Researcher: The target is 50S ribosomal protein L29 from Planctomycetota.

Target sequence: MTELLTAEAYEQTKEKLRDLEVRLAEIEKRTDLVPRHLANVRRSYKMMMRQYLEETKLYEAKQLKQNR

Starting antibody Fv, numbered sequentially along each chain: VH: QVQLVQSGAEMKKPGASVKVSCKASGYIFTLHNIHWVRQAPGQGLEWMGWINPYSGKTNYAQKFQDWVTMTRDTSINTAYMELRLRSDDTAVYYCARVQILDPSFVLADWGQGTLVTVSS VL: DIQMTQSPSFLSASVGDRVTITCRASQGILKFLAWYQQKPGKAPKLLIYAADKLQRGVPSRFGGSGSGTEFTLTISSLQPEDFATYYCQQVLIEPYTFGPGTKVEIK

Here is the predicted structure of the unmutated complex.
Amino acid sequence: MTELLTAEAYEQTKEKLRDLEVRLAEIEKRTDLVPRHLANVRRSYKMMMRQYLEETKLYEAKQLKQNR
Amino acid sequence: QVQLVQSGAEMKKPGASVKVSCKASGYIFTLHNIHWVRQAPGQGLEWMGWINPYSGKTNYAQKFQDWVTMTRDTSINTAYMELRLRSDDTAVYYCARVQILDPSFVLADWGQGTLVTVSS
Amino acid sequence: DIQMTQSPSFLSASVGDRVTITCRASQGILKFLAWYQQKPGKAPKLLIYAADKLQRGVPSRFGGSGSGTEFTLTISSLQPEDFATYYCQQVLIEPYTFGPGTKVEIK
């Protein structure tokens, strides 16, 4: 059973997504990271972003159906 | 291996400010947000906010918005929490590091805590 | 803000007992829930993240479950070193609120 975000959680999740994207872009520009460490950090960030993106898309789909 | 070592206990009067330090070692300081959490004597944990040590960006719980300032010095891997004190701010103040390698913002590594006592 | 509650507030159990602690959120938080153990005079220690994932170095007798608004922490066979207070924390919506704690005493 999939639970949907509340309106407040949805807005904060969108803000978190944007912040993660900005931070990942900053991390990608770093020259002081060992390649293996960077790969692990990238993987963790992408996993979080995917989860947030899936939840926000589910919320948006429900809202579009309701708002017709 | 990861350590967060905080400054020592402080005794202050209402209206004064306190600046607690949190020195990090054993990891890349700028990759992990630092959160501050407090605990009044005999009470539970209260989340105060976080700082991104790379950018310096902060986000505070609204309760603390006009009272707390979180900063860092990346040259010495140290985060700071400065609080303008009121009589009910006696607590142990903890810094904690986010575990970035998991899909959540959980606090995996904690400092030892700093007791701040506010008395008139 | 999301309010977190815990039950029971206090429990006393014997070594070897199965202990269950419940945490409830005032609105759905999916699996964005962590559990912490705190012993007197010490900083909290992370036990469980993402509601049901065991942190590295934590004994396998600890387990978590739940999603949405109701979560449990289980200690399958209570040990003397498990005397502590246990806190849940939601990490979906800032402020990242903690539960009020459950104090576990060993008989």

Modeller: All structures and binding changes here are computed predictions, not measurements.

Researcher: The first mutant has I to L at heavy position 100 and F to M at light position 32. What happens?

Modeller: Heavy I100 rests against target Y45, and light F32 against target Q51 and Y52. The modelled interface deteriorates, and the starting design remains the incumbent. The mutant has no reliable placement. Both swaps stay hydrophobic, so shape may matter, but neither can be singled out.

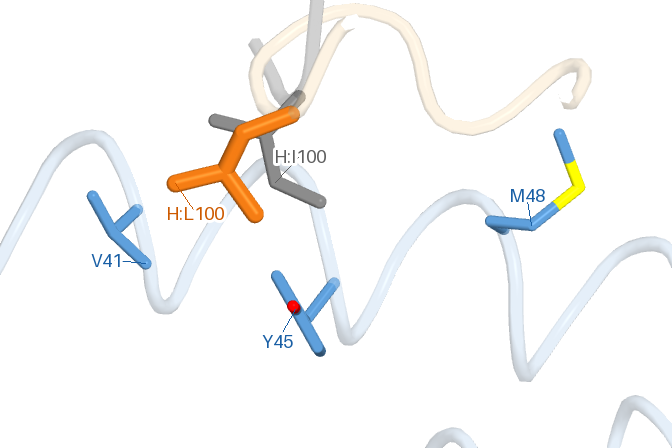
I to L at heavy position 100 near target V41, Y45 and M48, with the old side chain gray, the new one orange and target residues blue. Dashes in these pictures mark polar contacts in a single prediction; the text counts only contacts that most of the models share.

Researcher: What about L to E at heavy position 101?

Modeller: That leucine lies against target S44. With glutamate, the modelled interface deteriorates, so leucine stays. The binding arrangement becomes uncertain, perhaps because a carboxylate is costly to bury against this uncharged stretch of helix.

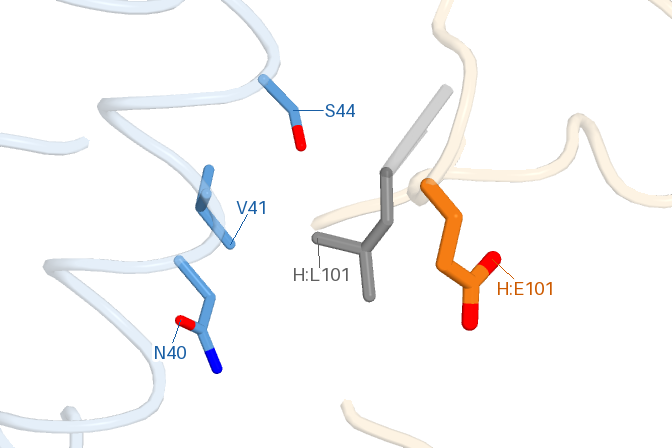
L to E at heavy position 101, with target N40, V41 and S44.

Researcher: And L to V at heavy position 31, with F to N at light position 32?

Modeller: Heavy L31 contacts target I27, L33 and V41 and has a backbone hydrogen bond with R23. Light F32 meets target Q51 and Y52. The modelled interface is essentially unchanged, and the incumbent stays. Heavy V31 trades target L33 for packing and a backbone hydrogen bond with Y45. Light N32 finds no consistent partner, and light G68 loses its backbone hydrogen bond with target E3. Gains and losses may cancel.

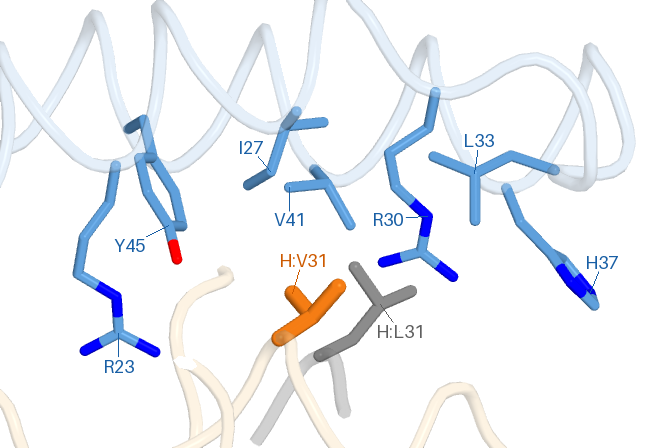
L to V at heavy position 31, among target R23, I27, L33, V41 and Y45.

Researcher: How about D to T at heavy position 102, with L to Y at light position 30?

Modeller: Heavy D102 only grazes target M48, while light L30 sits against target E3, L5 and E55. The modelled interface deteriorates, and neither swap is kept. No dependable pose emerges. Tyrosine could crowd the leucine's site, though the heavy swap may also contribute.

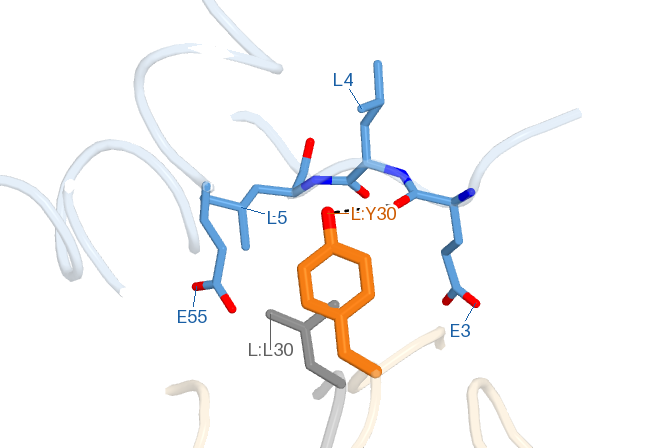
L to Y at light position 30, with target E3, L4, L5 and E55.

Researcher: What does F to R at light position 32 do?

Modeller: It replaces the ring lying against target Q51 and Y52. The modelled interface improves, making this mutant the incumbent. Light R32 forms a salt bridge with target E55, which probably explains the gain, since phenylalanine cannot pair with an acid. Heavy I100 picks up target M48 and heavy D102 picks up M47, although light L30 loses target L5 and light G68 loses E3.

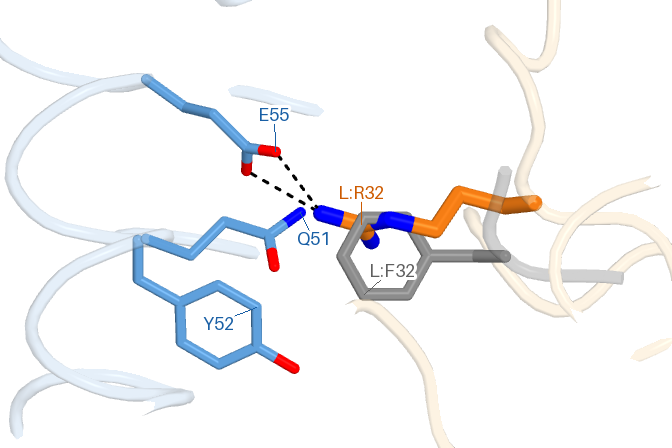
F to R at light position 32, with target Q51, Y52 and E55.

Researcher: What about Y to E at heavy position 54, plus E to N at light position 94?

Modeller: Heavy Y54 lies against target E26 and hydrogen-bonds to it. Light E94 has a backbone hydrogen bond with target Q12. Here the modelled interface improves, and both swaps join the incumbent. Heavy E54 forms a salt bridge with target R30, despite the like charge of E26 nearby, and light N94 keeps the Q12 bond. Light L30 and G68 recover their lost contacts, and light R32 reaches target Y52. The swaps' separate shares are unknown.

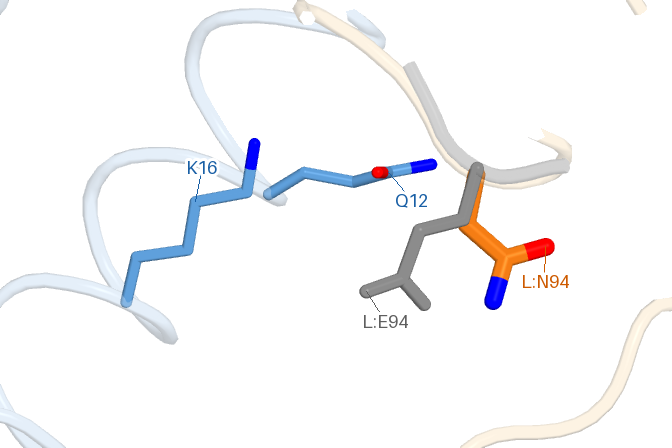
E to N at light position 94, with target Q12 and K16.

Researcher: And N to F at light position 94?

Modeller: The asparagine has that backbone bond with target Q12. The modelled interface holds level, so N94 stays. Phenylalanine preserves the bond and leans against target Q12 and K16, but heavy D102 loses target M47, light R32 loses Y52 and light G68 loses E3. The bond survives with E, N or F, suggesting the side chain is secondary.

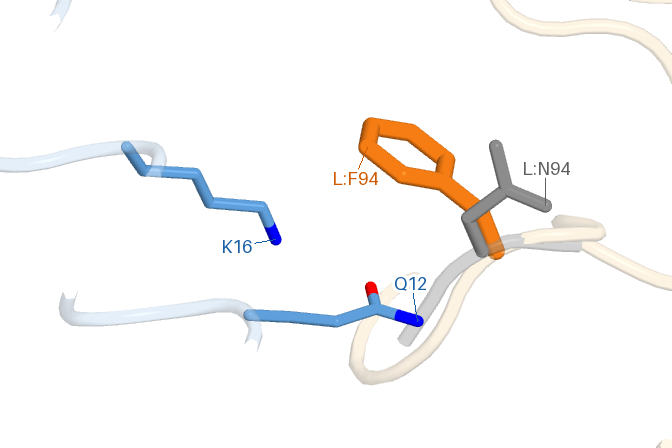
N to F at light position 94, with target Q12 and K16.

Researcher: How does L to P at light position 30 fare?

Modeller: Leucine spans target E3, L5 and E55. The modelled interface deteriorates, and the swap is dropped. Proline still meets E3 and L5 but no longer E55. Heavy F105 gains target K16, while heavy D102 loses M47. Proline may be too short, or may constrain the loop awkwardly.

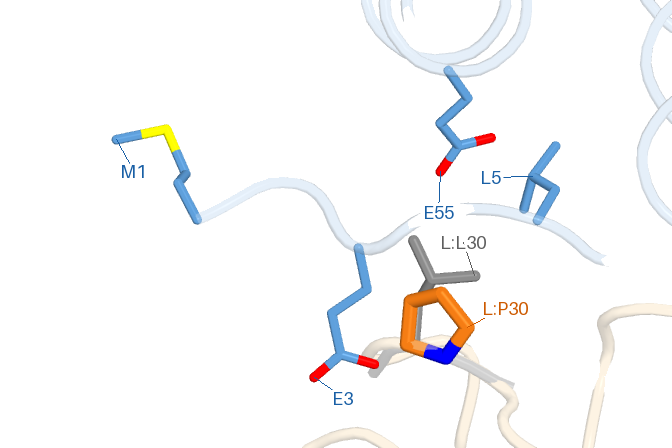
L to P at light position 30, with target E3, L5 and E55.

Researcher: What about N to S at heavy position 52, with P to N at heavy position 103?

Modeller: Heavy N52 hydrogen-bonds to target R23, and heavy P103 rests against target Q51. The modelled interface deteriorates sharply, so the incumbent stands. The mutant cannot be placed with confidence. Serine might fall short of R23, and removing proline might loosen the heavy chain's third binding loop.

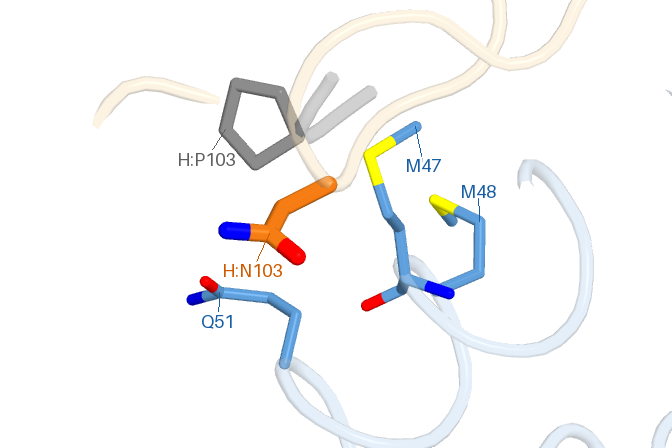
P to N at heavy position 103, overlaid on the incumbent's pose with target M47, M48 and Q51.

Researcher: And I to H at heavy position 100, with P to L at heavy position 103?

Modeller: Heavy I100 nestles against target S44, Y45 and M48, and heavy P103 against Q51. The modelled interface deteriorates greatly, and both swaps are discarded. There is no trustworthy pose to inspect. A polar ring may suit isoleucine's largely hydrophobic site poorly, but the missing proline could equally be responsible.

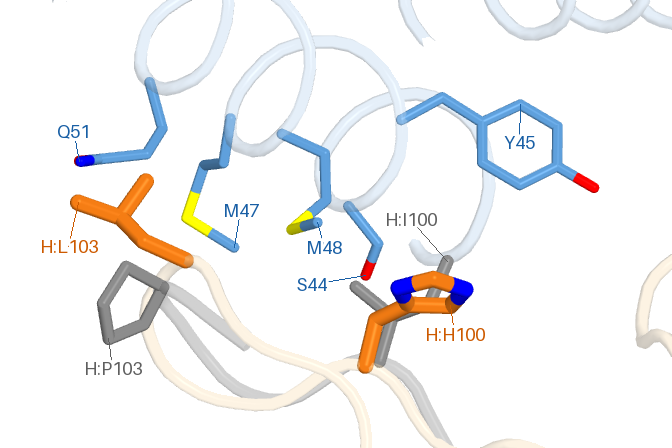
I to H at heavy position 100 and P to L at heavy position 103, overlaid on the incumbent's pose with target S44, Y45, M48 and Q51.

Researcher: What happens with N to F at heavy position 33 and L to Y at light position 92?

Modeller: Heavy N33 hydrogen-bonds to target R23. Light L92 touches target A9 and has a backbone hydrogen bond with K16. A large deterioration of the modelled interface follows, leaving the incumbent in place. The pose is unresolved. Phenylalanine cannot replace asparagine's side-chain hydrogen bonding, and either ring may be too bulky.

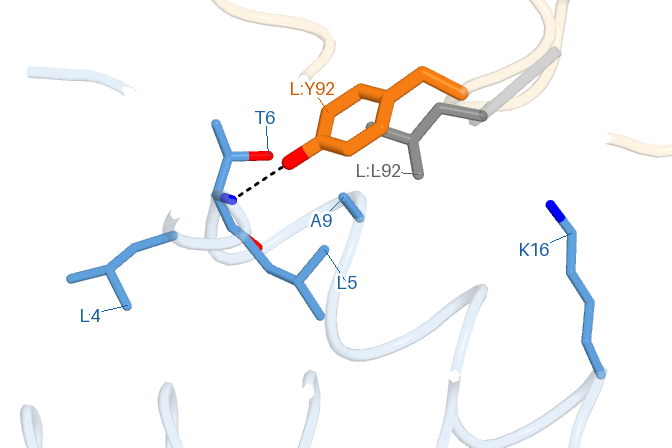
L to Y at light position 92, with target L5, A9 and K16.

Researcher: How about E to Q at heavy position 54, with I to V at light position 93?

Modeller: Heavy E54 pairs with target R30 while sitting near E26, and light I93 contacts target E8, A9 and Q12. The modelled interface hardly changes, so neither swap is adopted. Light V93 keeps the same partners, while heavy Q54 only brushes R30. Removing the charge may sacrifice attraction to R30 but relieve repulsion from E26.

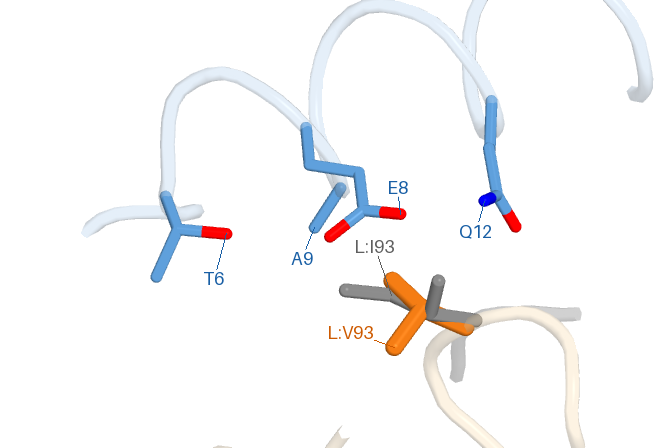
I to V at light position 93, with target E8, A9 and Q12.

Researcher: And T to W at heavy position 30, with P to Y at heavy position 103?

Modeller: Heavy T30 hydrogen-bonds to target R30 and has a backbone bond with R23. Heavy P103 meets target Q51. The modelled interface deteriorates severely, and the incumbent holds. No convincing pose appears, possibly because large rings crowd these sites. Each replacement of P103 has fared badly, though always alongside another swap.

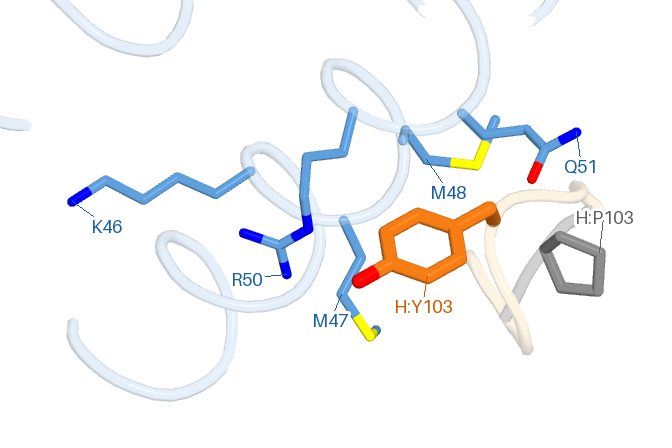
P to Y at heavy position 103, overlaid on the incumbent's pose with target M47, M48 and Q51.

Researcher: What about H to N at heavy position 32, with L to K at light position 30?

Modeller: Heavy H32 skims target R23 and H37, and light L30 contacts target E3, L5 and E55. Under these swaps the modelled interface deteriorates steeply, and neither is kept. The placement is unreliable, so contacts offer no explanation. Lysine might be expected to suit the nearby acids, but leucine's packing or histidine's support of its loop may matter more.

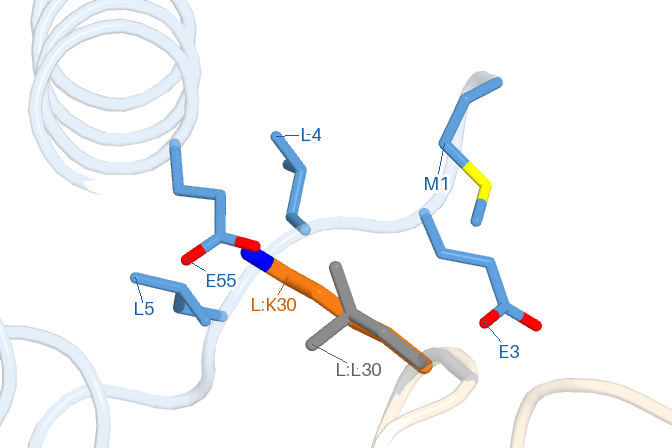
L to K at light position 30, overlaid on the incumbent's pose with target E3, L5 and E55.

Researcher: What does R to N at light position 32 do?

Modeller: Arginine lies against target Y52 and forms the salt bridge with E55. The modelled interface deteriorates by a wide margin, so R32 stays. Asparagine makes only glancing contact with target Q51 and E55. Heavy I100, D102 and P103 also lose target M48, M47 and Q51, respectively. The bridge may help seat both chains on this helix. The earlier asparagine mutant had no such bridge to lose, which may explain its neutral result.

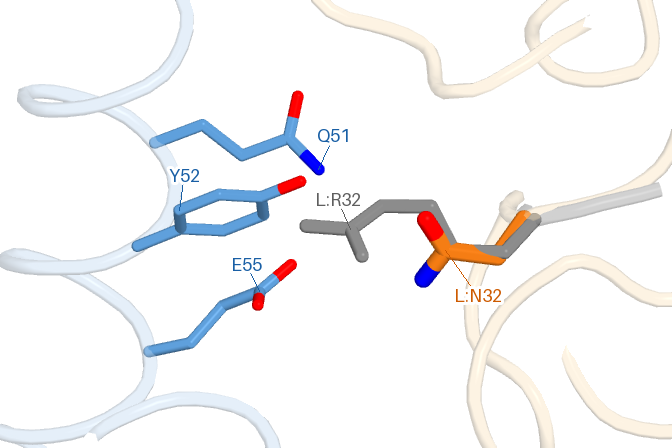
R to N at light position 32, with target Q51, Y52 and E55.

Researcher: And N to D at heavy position 33, with L to Q at light position 92?

Modeller: Heavy N33 hydrogen-bonds to target R23, while light L92 meets target A9 and has its backbone bond with K16. The modelled interface improves greatly, and this mutant becomes the incumbent. Heavy D33 forms a salt bridge with R23, and light Q92 retains leucine's contacts. Heavy N52 now lies against R23, heavy I100 exchanges packing at target S44 for a backbone hydrogen bond, and heavy L31 loses target V41 and Y45. Adding charge without bulk opposite R23 is a plausible cause, but neither swap appears alone.

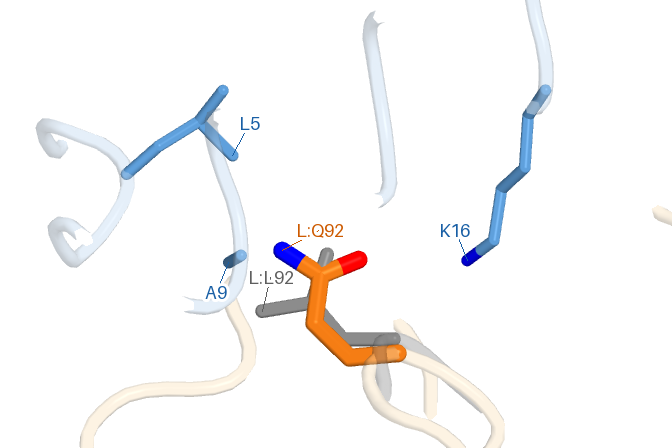
L to Q at light position 92, with target L5, A9 and K16.

Researcher: How about R to K at light position 32?

Modeller: Arginine contacts target Y52 and pairs with E55. The modelled interface stays about the same, and R32 is retained. Lysine keeps the salt bridge without the Y52 contact, suggesting that a long, positive side chain is what counts.

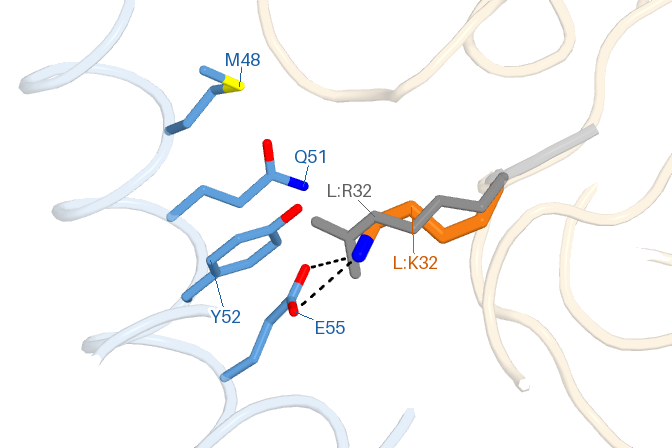
R to K at light position 32, with target M48, Q51, Y52 and E55.

Researcher: Which design is best overall?

Modeller: The incumbent carries heavy D33 and E54 with light R32, Q92 and N94. Its modelled interface is confidently placed and greatly improved over the start.

Final sequences: VH: QVQLVQSGAEMKKPGASVKVSCKASGYIFTLHDIHWVRQAPGQGLEWMGWINPESGKTNYAQKFQDWVTMTRDTSINTAYMELRLRSDDTAVYYCARVQILDPSFVLADWGQGTLVTVSS VL: DIQMTQSPSFLSASVGDRVTITCRASQGILKRLAWYQQKPGKAPKLLIYAADKLQRGVPSRFGGSGSGTEFTLTISSLQPEDFATYYCQQVQINPYTFGPGTKVEIK

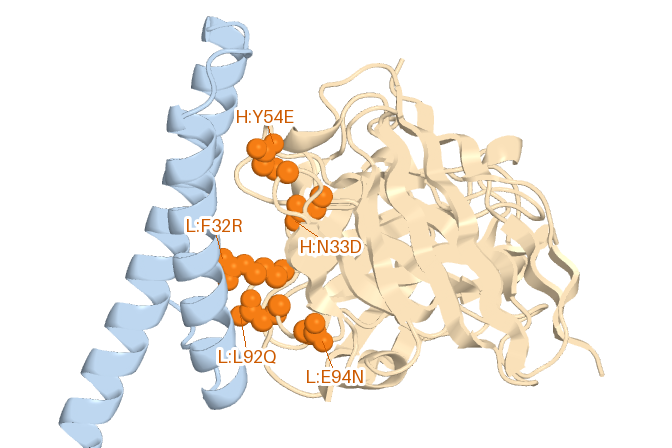
The final complex, with the target pale blue, the binder pale orange and side chains that differ from the start as orange spheres.

Researcher: What does this target want from a binder?

Modeller: The predictions favor well-placed opposite charges. The clearest case is arginine or lysine at light position 32, facing target E55. Aspartate at heavy position 33, facing target R23, also looks favorable, though its effect is not isolated. Heavy E54 pairs with target R30, but glutamine appears tolerable there, and heavy K57 pairs with target D19.

Around these, the predictions favor keeping the hydrophobic side chains of light L30 and heavy I100 and L101, along with the proline at heavy position 103 and the small, polar heavy T30 and N52. Only light L30 and heavy L101 have single-swap evidence among these. Light positions 93 and 94, near target Q12, seem more forgiving.

The predictions argue against a short, neutral replacement for light R32, proline at light position 30 and glutamate at heavy position 101. More tentatively, since the evidence comes from paired swaps, they discourage bulky rings at heavy positions 30, 33 and 103 and light positions 30 and 92.